Editing an antibody Fv against a Methanosarcina zinc-binding protein

The target, a zinc-binding protein from Methanosarcina (possibly one domain of it): MPESKSSSSDGTVLIFPCAGATNLGQLSTRLGIEMENRGLGTFKCTSGIGSQRSDFLIAAARCDKIIAIDGCDFNCSMKMLRRAGFEADRHIILTRELGMKLNRELNVPDTLLSESIEKLADKL

The starting antibody Fv: VH: QVHLVQSGSELKKPGASVKVSCKASGYTFKDLVIKWVRQAPGQGLEWMGWIEVKDGELAYAQGFTGRFVFSLDTSVDTAFLEISSLKTEDTGIYYCATPNSRKDGPIIVNDGALSVWGRGTLVTVSS VL: QSVLTQPPSASGTPGQSVNISCSGSSSIILLGYVYWYQQLPGTAPKLLIYRSKKRASGVPDRFSGSKSDTSASLAISGLRSEDEADYYCATTNGEDYAMLFGGGTKLTVL

Predicted complex (target, then binder):
């Protein structure tokens, strides 16, 4: 019997990737999607927090856990959350964890995604 | 485990300046956001503002945008609060605080709150 | 200007339960997180509750937090004499990382 990850009124885990215009920014989005596909949380549009949409703010205020995935140390996802008055319970910085440099290869290889999810998903 | 150690009490006259220090340890200083809170004698907690160590970005709460300056010295992992042109109403305890952050494998875990507080620095301004 | 309103005092006897309220607009209660701090005399505040209902590490489960659209509550069951302290609610739903503190409630345990 699969355990529902929703134990509150709005789903219990929200995932906010930075979605930046770099290899690891795009990987953050791909990871967020894959985590949702695996039932680890609900992928949310981080710009909804940044633009202060009330439905996104209510969801963030009610959830049990927030996961932020940033491609690099600029921490755009975490900063958007904090400026709206929230905090990510779990935060991943992909340059640090994967030991990779940023570049403009926006098409994330499937092997990089697979390796990244294997390394990271069980810790989230 | 983040720890914050604040400088000792200060006794000042009106018109003087004071610089309160807040030394951090137990976590990567550049990843911290240091928040400042004032408590006047017998009064409640009053939000003053914050400084983000990585970028030096900061903001002051309303009422603290003039004589109050946040600064950093990353060579000694220390945040500072400087108050100039001291007034008797500046008397109070000044706290620095930050969320407790830790590493769990590849994940940075935050409790999402001001869970780590300095002991406070009493600043007394009397004429 | 946003305001969090707390009763200035509360009291109870050992073994009883008490609730401390915190009122504000929906923009700071519903759309943000509520925090609760305990301050013993002469000490720095100690985090009790974050994210409106989560207990901080080491806080006994007799402390609990809840909220509605414009109100939050700290419940303390099984009161003990060491619970005598000032209690502050706070929110982080302000502009630009801002926090807003309530005025505090002095809890007396008789």
């Amino acid at each position: 019997m699969p355990e529902s990850k929703s134990s509150s009124s709005d789903g219990t885990v929200l995932i906010f990737p930075c979605a930046g215009a770099t290899n690891l920014g795009q990987l953050s989005t791909r990871l967020g999607i894959e985590m949702e596909n695996r039932g680890l949380g609900t992928f949310k549009c981080t710009s909804g927090i940044g633009s202060q949409r009330s439905d996104f703010l209510i969801a963030a205020a009610r959830c049990d856990k927030i996961i932020a995935i940033d491609g690099c140390d600029f921490n755009c996802s975490m900063k958007m959350l904090r400026r709206a008055g929230f905090e990510a319970d779990r935060h991943i910085i992909l340059t640090r964890e994967l030991g990779m440099k940023l570049n403009r290869e926006l098409n994330v290889p499937d092997t990089l995604l697979s390796e990244s999810i294997e390394k990271l998903a069980d810790k989230l | 485990q983040v720890h914050l150690v604040q400088s000792g009490s200060e006794l000042k006259k009106p018109g003087a300046s004071v610089k309160v220090s807040c030394k951090a340890s137990g976590y990567t200083f550049k990843d911290l956001v240091i928040k400042w809170v004032r408590q006047a004698p017998g009064q409640g907690l009053e939000w003053m503002g914050w400084i983000e160590v990585k970028d030096g970005e900061l903001a002051y709460a309303q009422g603290f945008t003039g004589r109050f300056v946040f600064s950093l010295d990353t060579s000694v992992d220390t945040a500072f609060l400087e108050i100039s042109s001291l007034k008797t109403e500046d008397t109070g305890i000044y706290y620095c605080a930050t969320p407790n952050s830790r590493k769990d494998g590849p994940i940075i875990v935050n409790d999402g709150a001001l869970s780590v507080w300095g002991r406070g620095t009493l600043v007394t301004v009397s004429s | 200007q946003s305001v969090l309103t707390q009763p200035p005092s509360a009291s109870g006897t050992p073994g009883q339960s008490v609730n401390i309220s915190c009122s504000g607009s929906s923009s700071i209660i519903l759309l943000g997180y509520v925090y609760w701090y305990q301050q013993l005399p002469g000490t720095a505040p100690k985090l009790l509750i974050y994210r409106s209902k989560k207990r901080a590490s080491g806080v006994p489960d007799r402390f609990s937090g809840s909220k509605s659209d414009t109100s939050a509550s700290l419940a303390i069951s099984g009161l003990r004499s060491e619970d005598e302290a000032d209690y502050y609610c706070a929110t982080t739903n302000g502009e630009d990382y801002a926090m807003l503190f309530g005025g505090g409630t002095k809890l007396t345990v008789l």

The site covered the target's strand at Arg90 to Ile93, the loop before it at Gly85 to Asp89, and nearby helices. Heavy-chain CDR3 ran along the strand, heavy-chain CDR2 faced Asp73, Lys79 and Arg83, and the light chain lay against the loop and the helix carrying Ile58 and Ala61. Numbering is sequential along each chain. Nothing was measured: the structures were predicted, and each effect rests on the model's score for the interface.

Round 1 combined heavy-chain E52D/P106G with light-chain Y33W. Glu52 had paired with target Lys79, Pro106 had rested on target Glu97, Leu120 and Lys123, and Tyr33 had contacted target Ala60, Ala61 and Phe86. The variant was superior by the score, and all three edits went into the current lead. Asp52 gave up the salt bridge, but Gly106 hydrogen-bonded through its backbone to target Ile93 and Glu97. Glycine has the amide hydrogen that proline lacks, which may have extended the strand pairing. The larger Trp33 also reached target Ile66 and Glu87, so either gain could have mattered.

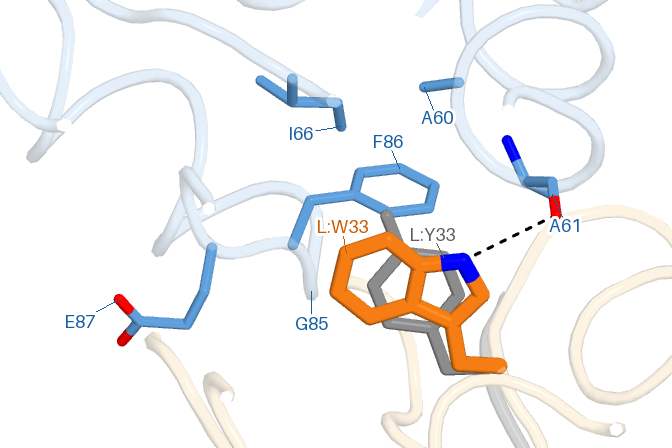
Light-chain Y33W near target Ala61, Ile66, Phe86 and Glu87, with the old side chain gray, the new one orange and the target blue. Dashes in these pictures mark polar contacts in a single prediction; the text goes by what most predictions agree on, which may be fewer bonds.

Round 2 tried heavy-chain I107Y/I108R. Ile107 had nestled among target Arg90, Ile92, Leu120 and Lys123, while Ile108 paired backbones with target His91. The edits were predicted to destabilize the complex greatly. Tyr107 made new hydrogen bonds but left both hydrophobic partners, Ile92 and Leu120. Arg108 kept the pairing but sat near positively charged target Arg82. Lost packing and repulsion were both plausible costs.

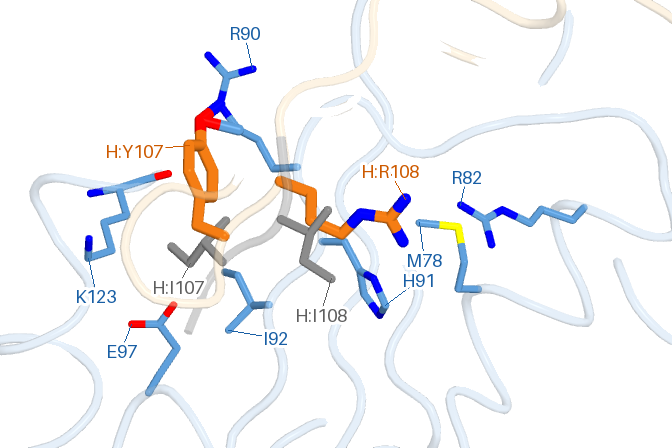
Heavy-chain I107Y/I108R near target Arg82, Arg90, His91 and Ile92.

In round 3, heavy-chain D104E/G105R replaced an aspartate salt-bridged to target Lys123 and a glycine that only brushed target Glu97 and Lys123. The result was far inferior by the score. Arg105 reached target Asp122 and Lys123, but the salt bridge disappeared, along with both Gly106 hydrogen bonds. Larger residues probably reshaped the loop's tip.

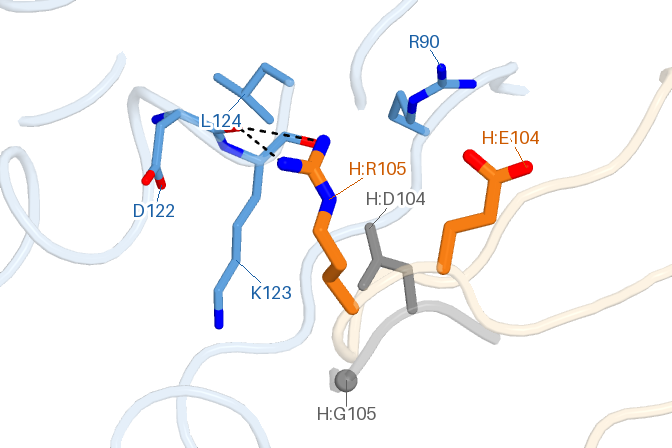
Heavy-chain D104E/G105R near target Arg90, Asp122 and Lys123, with the old binder laid onto the new pose.

Round 4 paired heavy-chain I107L with light-chain Y97V. Ile107 had occupied the patch around target Ile92 and Leu120, and Tyr97 had leaned on target Arg82. A large destabilization was predicted. Leu107 retained only target Arg90 and Lys123, suggesting that branching mattered as well as hydrophobicity. Val97 also lost steady contact, so the blame could not be assigned.

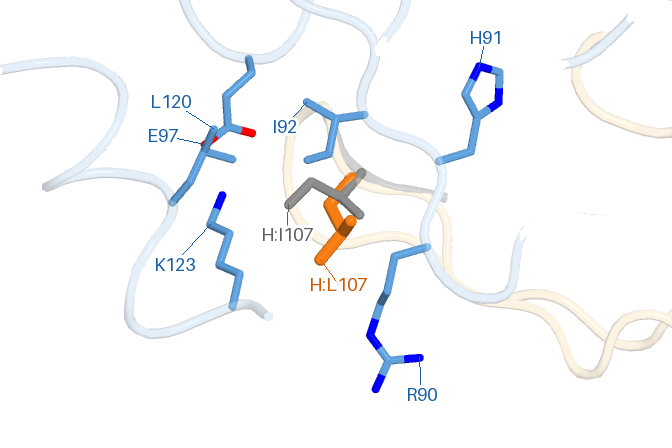
Heavy-chain I107L near target Arg90, Ile92, Leu120 and Lys123.

Light-chain L31N/G32S came in round 5. Leu31 had covered target Leu57 and Ile58, and Gly32 had grazed target Ala61 and Phe86. By the score, the pair was inferior to the current lead. Asn31 kept only Leu57, Ser32 added nothing, and light-chain Asp96 lost its salt bridge to target Arg83. These contacts did not single out a cause.

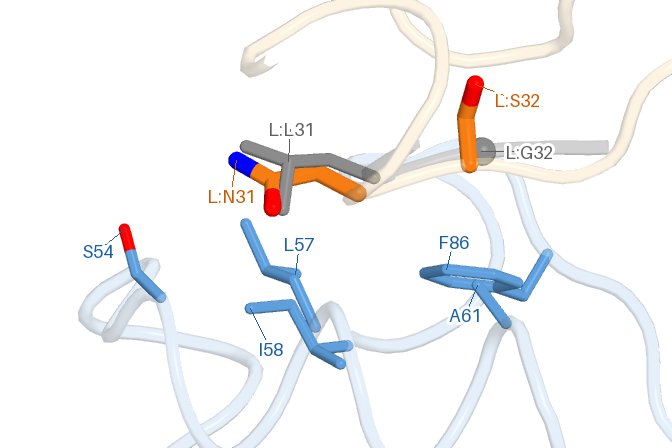
Light-chain L31N/G32S near target Leu57, Ile58, Ala61 and Phe86.

Round 6 joined heavy-chain D31G/I108L to light-chain G32N. Asp31 had formed a salt bridge with target Arg96, Ile108 had paired with target His91, and Gly32 had lain beside target Ala61 and Phe86. The design was far inferior by the score. The model could not place it reliably, leaving no trustworthy contacts to explain why.

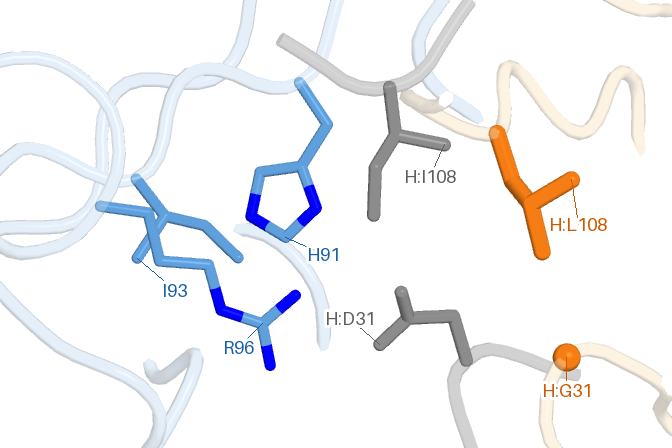
Heavy-chain D31G/I108L near target His91, Ile93 and Arg96.

Round 7 made heavy-chain G106S and light-chain E95S/Y97R. Gly106 had bonded to target Ile93 and Glu97, Glu95 had hardly met target Arg83, and Tyr97 had rested on target Arg82. Together they were predicted to destabilize the complex severely. Ser106 lost both hydrogen bonds, perhaps because that backbone shape needed glycine, and Arg97 set a positive charge against target Arg82.

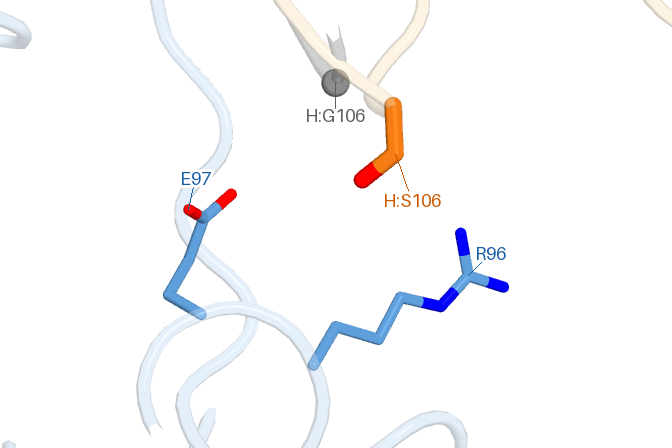
Heavy-chain G106S near target Arg96 and Glu97, with the old binder laid onto the new pose.

Round 8 tested heavy-chain K54G with light-chain L31G/D96N. Lys54 had paired with target Asp73 while sitting near target Arg96, Leu31 had covered target Leu57 and Ile58, and Asp96 had paired with target Arg83. The score was essentially unchanged, and the current lead stayed. Both salt bridges and the leucine packing were gone, so these contacts seemed dispensable, though relieving repulsion from Arg96 may have offset some loss.

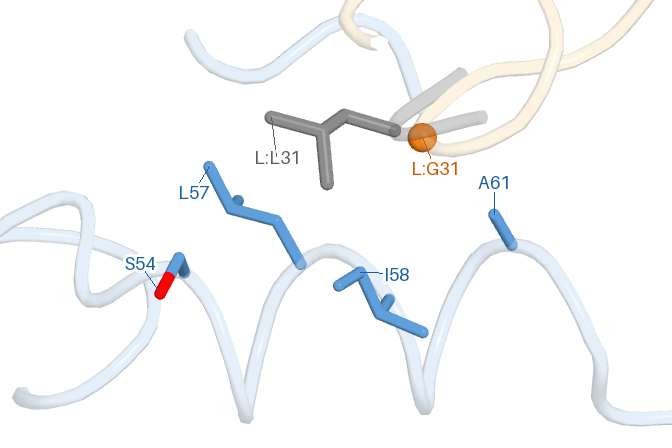
Light-chain L31G near target Leu57, Ile58 and Ala61.

In round 9, light-chain L30A/T92F changed a leucine touching target Ile58 and a threonine hydrogen-bonded to the backbone of target Gly85. This was predicted neither to stabilize nor to destabilize the complex, and was not kept. Ala30 made only faint contact, while Phe92 lay on Gly85 without the hydrogen bond. Neither original side chain appeared essential.

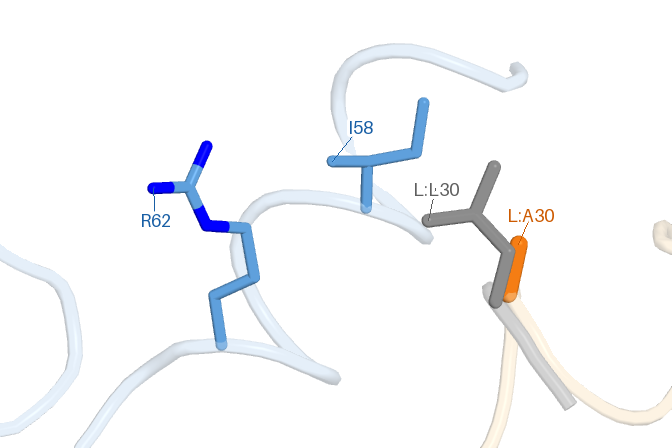
Light-chain L30A near target Ile58 and Arg62.

Round 10 introduced light-chain R51H/G94V/D96W. Arg51 and Asp96 had formed salt bridges with target Asp89 and Arg83, respectively, and the Gly94 backbone had bonded to target Gln52. The variant scored about level with the current lead and was set aside. All three replacements merely skimmed the target. Exposed polar contacts compete with water, which may be why these were worth little.

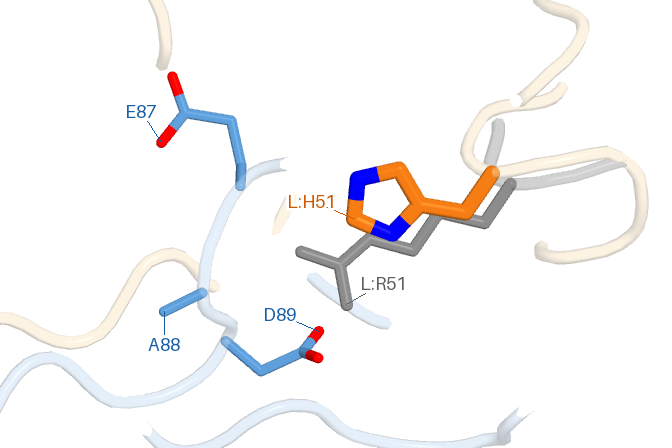
Light-chain R51H near target Glu87, Ala88 and Asp89.

Round 11 was heavy-chain I107E/G112Y. Ile107 had sat against target Arg90, Ile92, Leu120 and Lys123, whereas Gly112 had no stable contact. The prediction was that the pair would destabilize the complex. Glu107 gained a salt bridge with target Arg90, and Tyr112 contacted target Glu87 through Asp89. However, Glu107 left target Leu120 and lay near negatively charged target Glu97, which may have outweighed the gains.

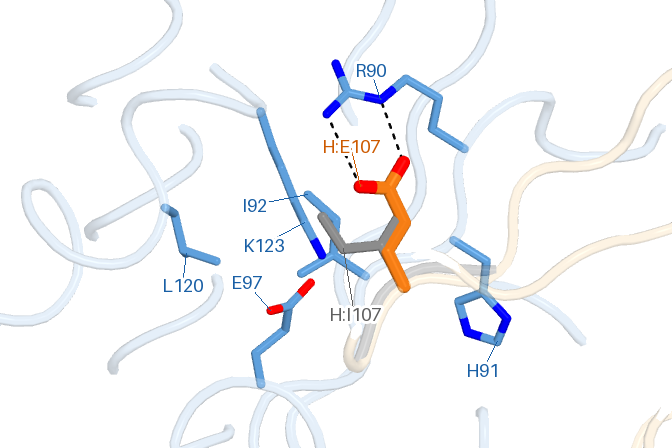
Heavy-chain I107E near target Arg90, Ile92, Glu97 and Leu120.

Round 12 brought heavy-chain P99N/V109I. Pro99 had made no consistent contact, and Val109 had rested on target Arg90. These edits were predicted to stabilize the complex, and both joined the current lead. Asn99 hydrogen-bonded to target Glu87, a natural partner for its amide, while Ile109 stayed on Arg90 with one more carbon. The new bond was a plausible reason, but neither edit was tested alone.

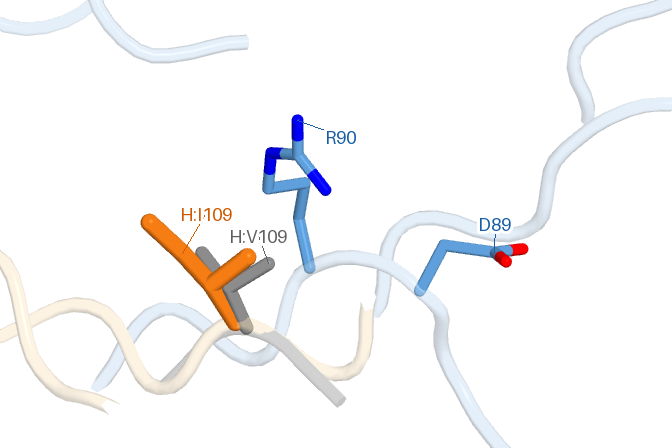
Heavy-chain V109I near target Asp89 and Arg90.

Round 13 combined heavy-chain I108R/D111S with light-chain R51Y. Ile108 had paired with target His91, Asp111 had no steady partner, and Arg51 had engaged target Asp64 and Asp89. The score put this variant far below the current lead. No dependable binding arrangement emerged. Arg108 had also featured in round 2, making it a suspect without isolating it.

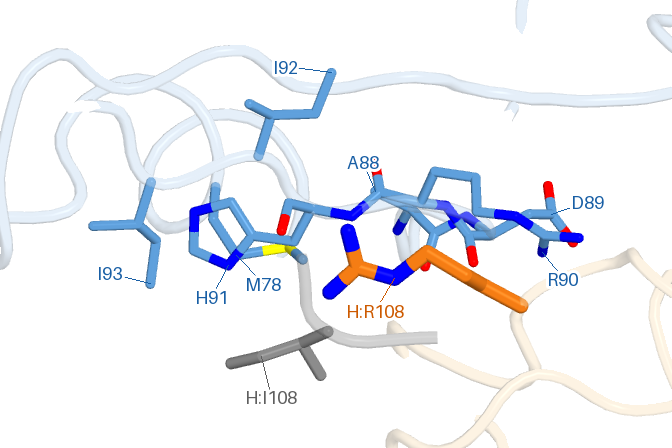
Heavy-chain I108R near target Arg90, His91 and Ile93, with the variant laid onto the earlier design's pose.

In round 14, the edits were heavy-chain D31K/K103R/G106S. Asp31 had paired with target Arg96, Lys103 had sat near that same arginine, and Gly106 had bonded to target Ile93 and Glu97. The complex was predicted to be strongly destabilized. Lys31 turned attraction into likely repulsion, and Arg103 preserved an existing charge conflict. Ser106 again lost both backbone bonds, and heavy-chain Asp104 let go of target Lys123.

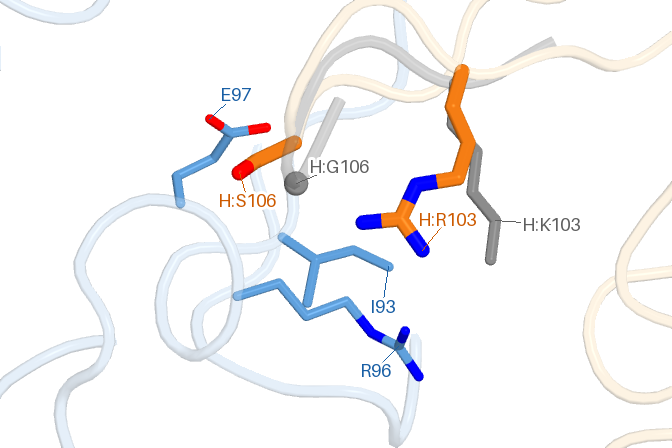
Heavy-chain K103R/G106S near target Ile93, Arg96 and Glu97.

Round 15 put heavy-chain D31S alongside light-chain G32R/G94E. Asp31 had been the partner of target Arg96, Gly32 had skirted target Ala61 and Phe86, and Gly94 had bonded to target Gln52. This combination proved inferior by the score. Arg32 took over the bond to Gln52 as Glu94 lost contact, and neutral Ser31 could not replace the salt bridge, one possible source of the decline.

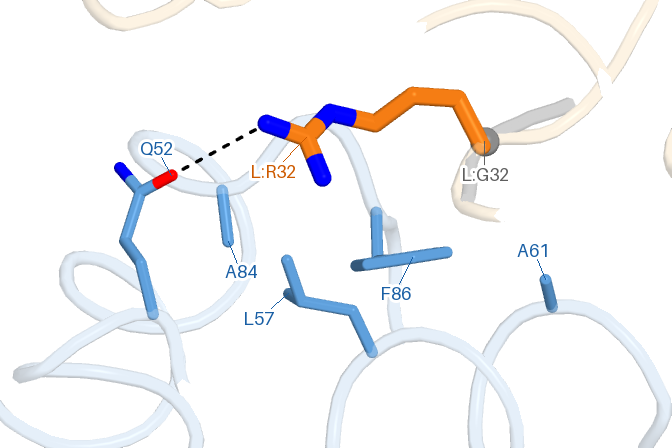
Light-chain G32R near target Gln52, Ala61 and Phe86.

Round 16 used heavy-chain D55Q and light-chain R51S/K54T. Asp55 had paired with target Lys79, Arg51 with target Asp89, and both Arg51 and Lys54 had bonded to the backbone of target Asp64. The predicted destabilization was large, and the model found no convincing placement. Removing three charges together may have been too much, although round 10 had shown that Arg51 could be replaced.

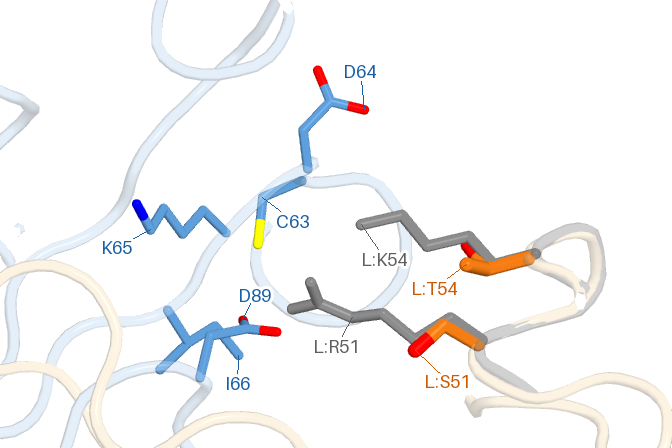
Light-chain R51S/K54T near target Asp64 and Asp89, with the variant laid onto the earlier design's pose.

Round 17 tried light-chain G32N/D96N. Gly32 had lightly met target Ala61 and Phe86, and Asp96 had no steady contact in the current lead. The variant was inferior by the score. Asn96 bonded to target Arg83, new heavy-chain salt bridges appeared, and Asn32 remained marginal, so the contacts did not explain the drop. Since D96N had been tolerated in round 8, losing the glycine was the likelier cause.

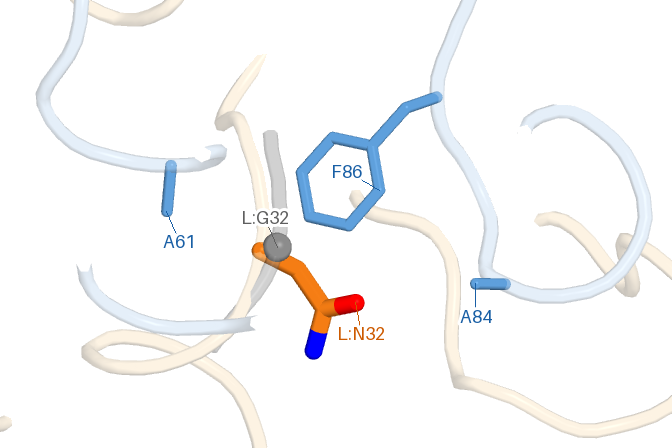
Light-chain G32N near target Ala61, Ala84 and Phe86.

The best design came from round 12 and carried heavy-chain E52D/P99N/P106G/V109I and light-chain Y33W. It was far superior to the start by the score, with a confidently predicted interface.

Its sequence: VH: QVHLVQSGSELKKPGASVKVSCKASGYTFKDLVIKWVRQAPGQGLEWMGWIDVKDGELAYAQGFTGRFVFSLDTSVDTAFLEISSLKTEDTGIYYCATNNSRKDGGIIINDGALSVWGRGTLVTVSS VL: QSVLTQPPSASGTPGQSVNISCSGSSSIILLGWVYWYQQLPGTAPKLLIYRSKKRASGVPDRFSGSKSDTSASLAISGLRSEDEADYYCATTNGEDYAMLFGGGTKLTVL

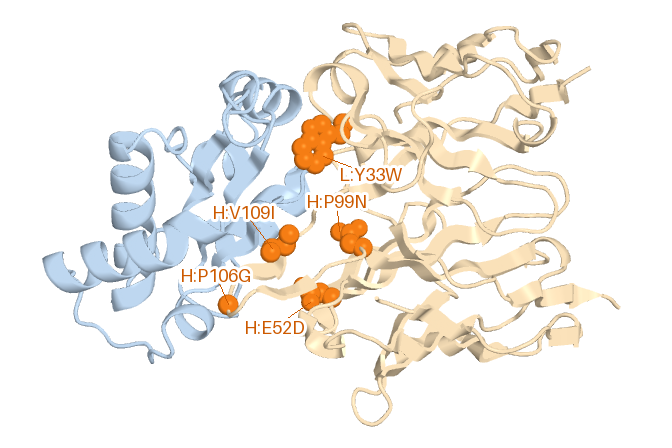
The whole final complex, with the target pale blue, the binder pale orange and the side chains that differ from the start as orange spheres.

For this target, the predictions favored a heavy-chain CDR3 paired by its backbone with target Asp89, His91 and Ile93. That meant glycine at heavy-chain 106, isoleucine at 107 against target Ile92 and Leu120, and isoleucine at 108. Around this core, they favored heavy-chain Asn99 facing target Glu87, Ile109 on target Arg90, and aspartates at heavy-chain 31 and 104 facing target Arg96 and Lys123. On the light chain, they favored tryptophan at 33 against target Ala61, Ile66 and Phe86, glycine at 32, and tyrosine at 97 beside target Arg82 and Arg83. Because edits came in groups, each preference remained an inference.

Heavy-chain 54 and light-chain 30, 31, 92, 94 and 96 looked more forgiving. The predictions argued against enlarging the tip of heavy-chain CDR3, adding positive charge near target Arg82 or Arg96, stripping several CDR2 charges across both chains at once, and trading the hydrophobic fit at heavy-chain 107 for extra polar contacts.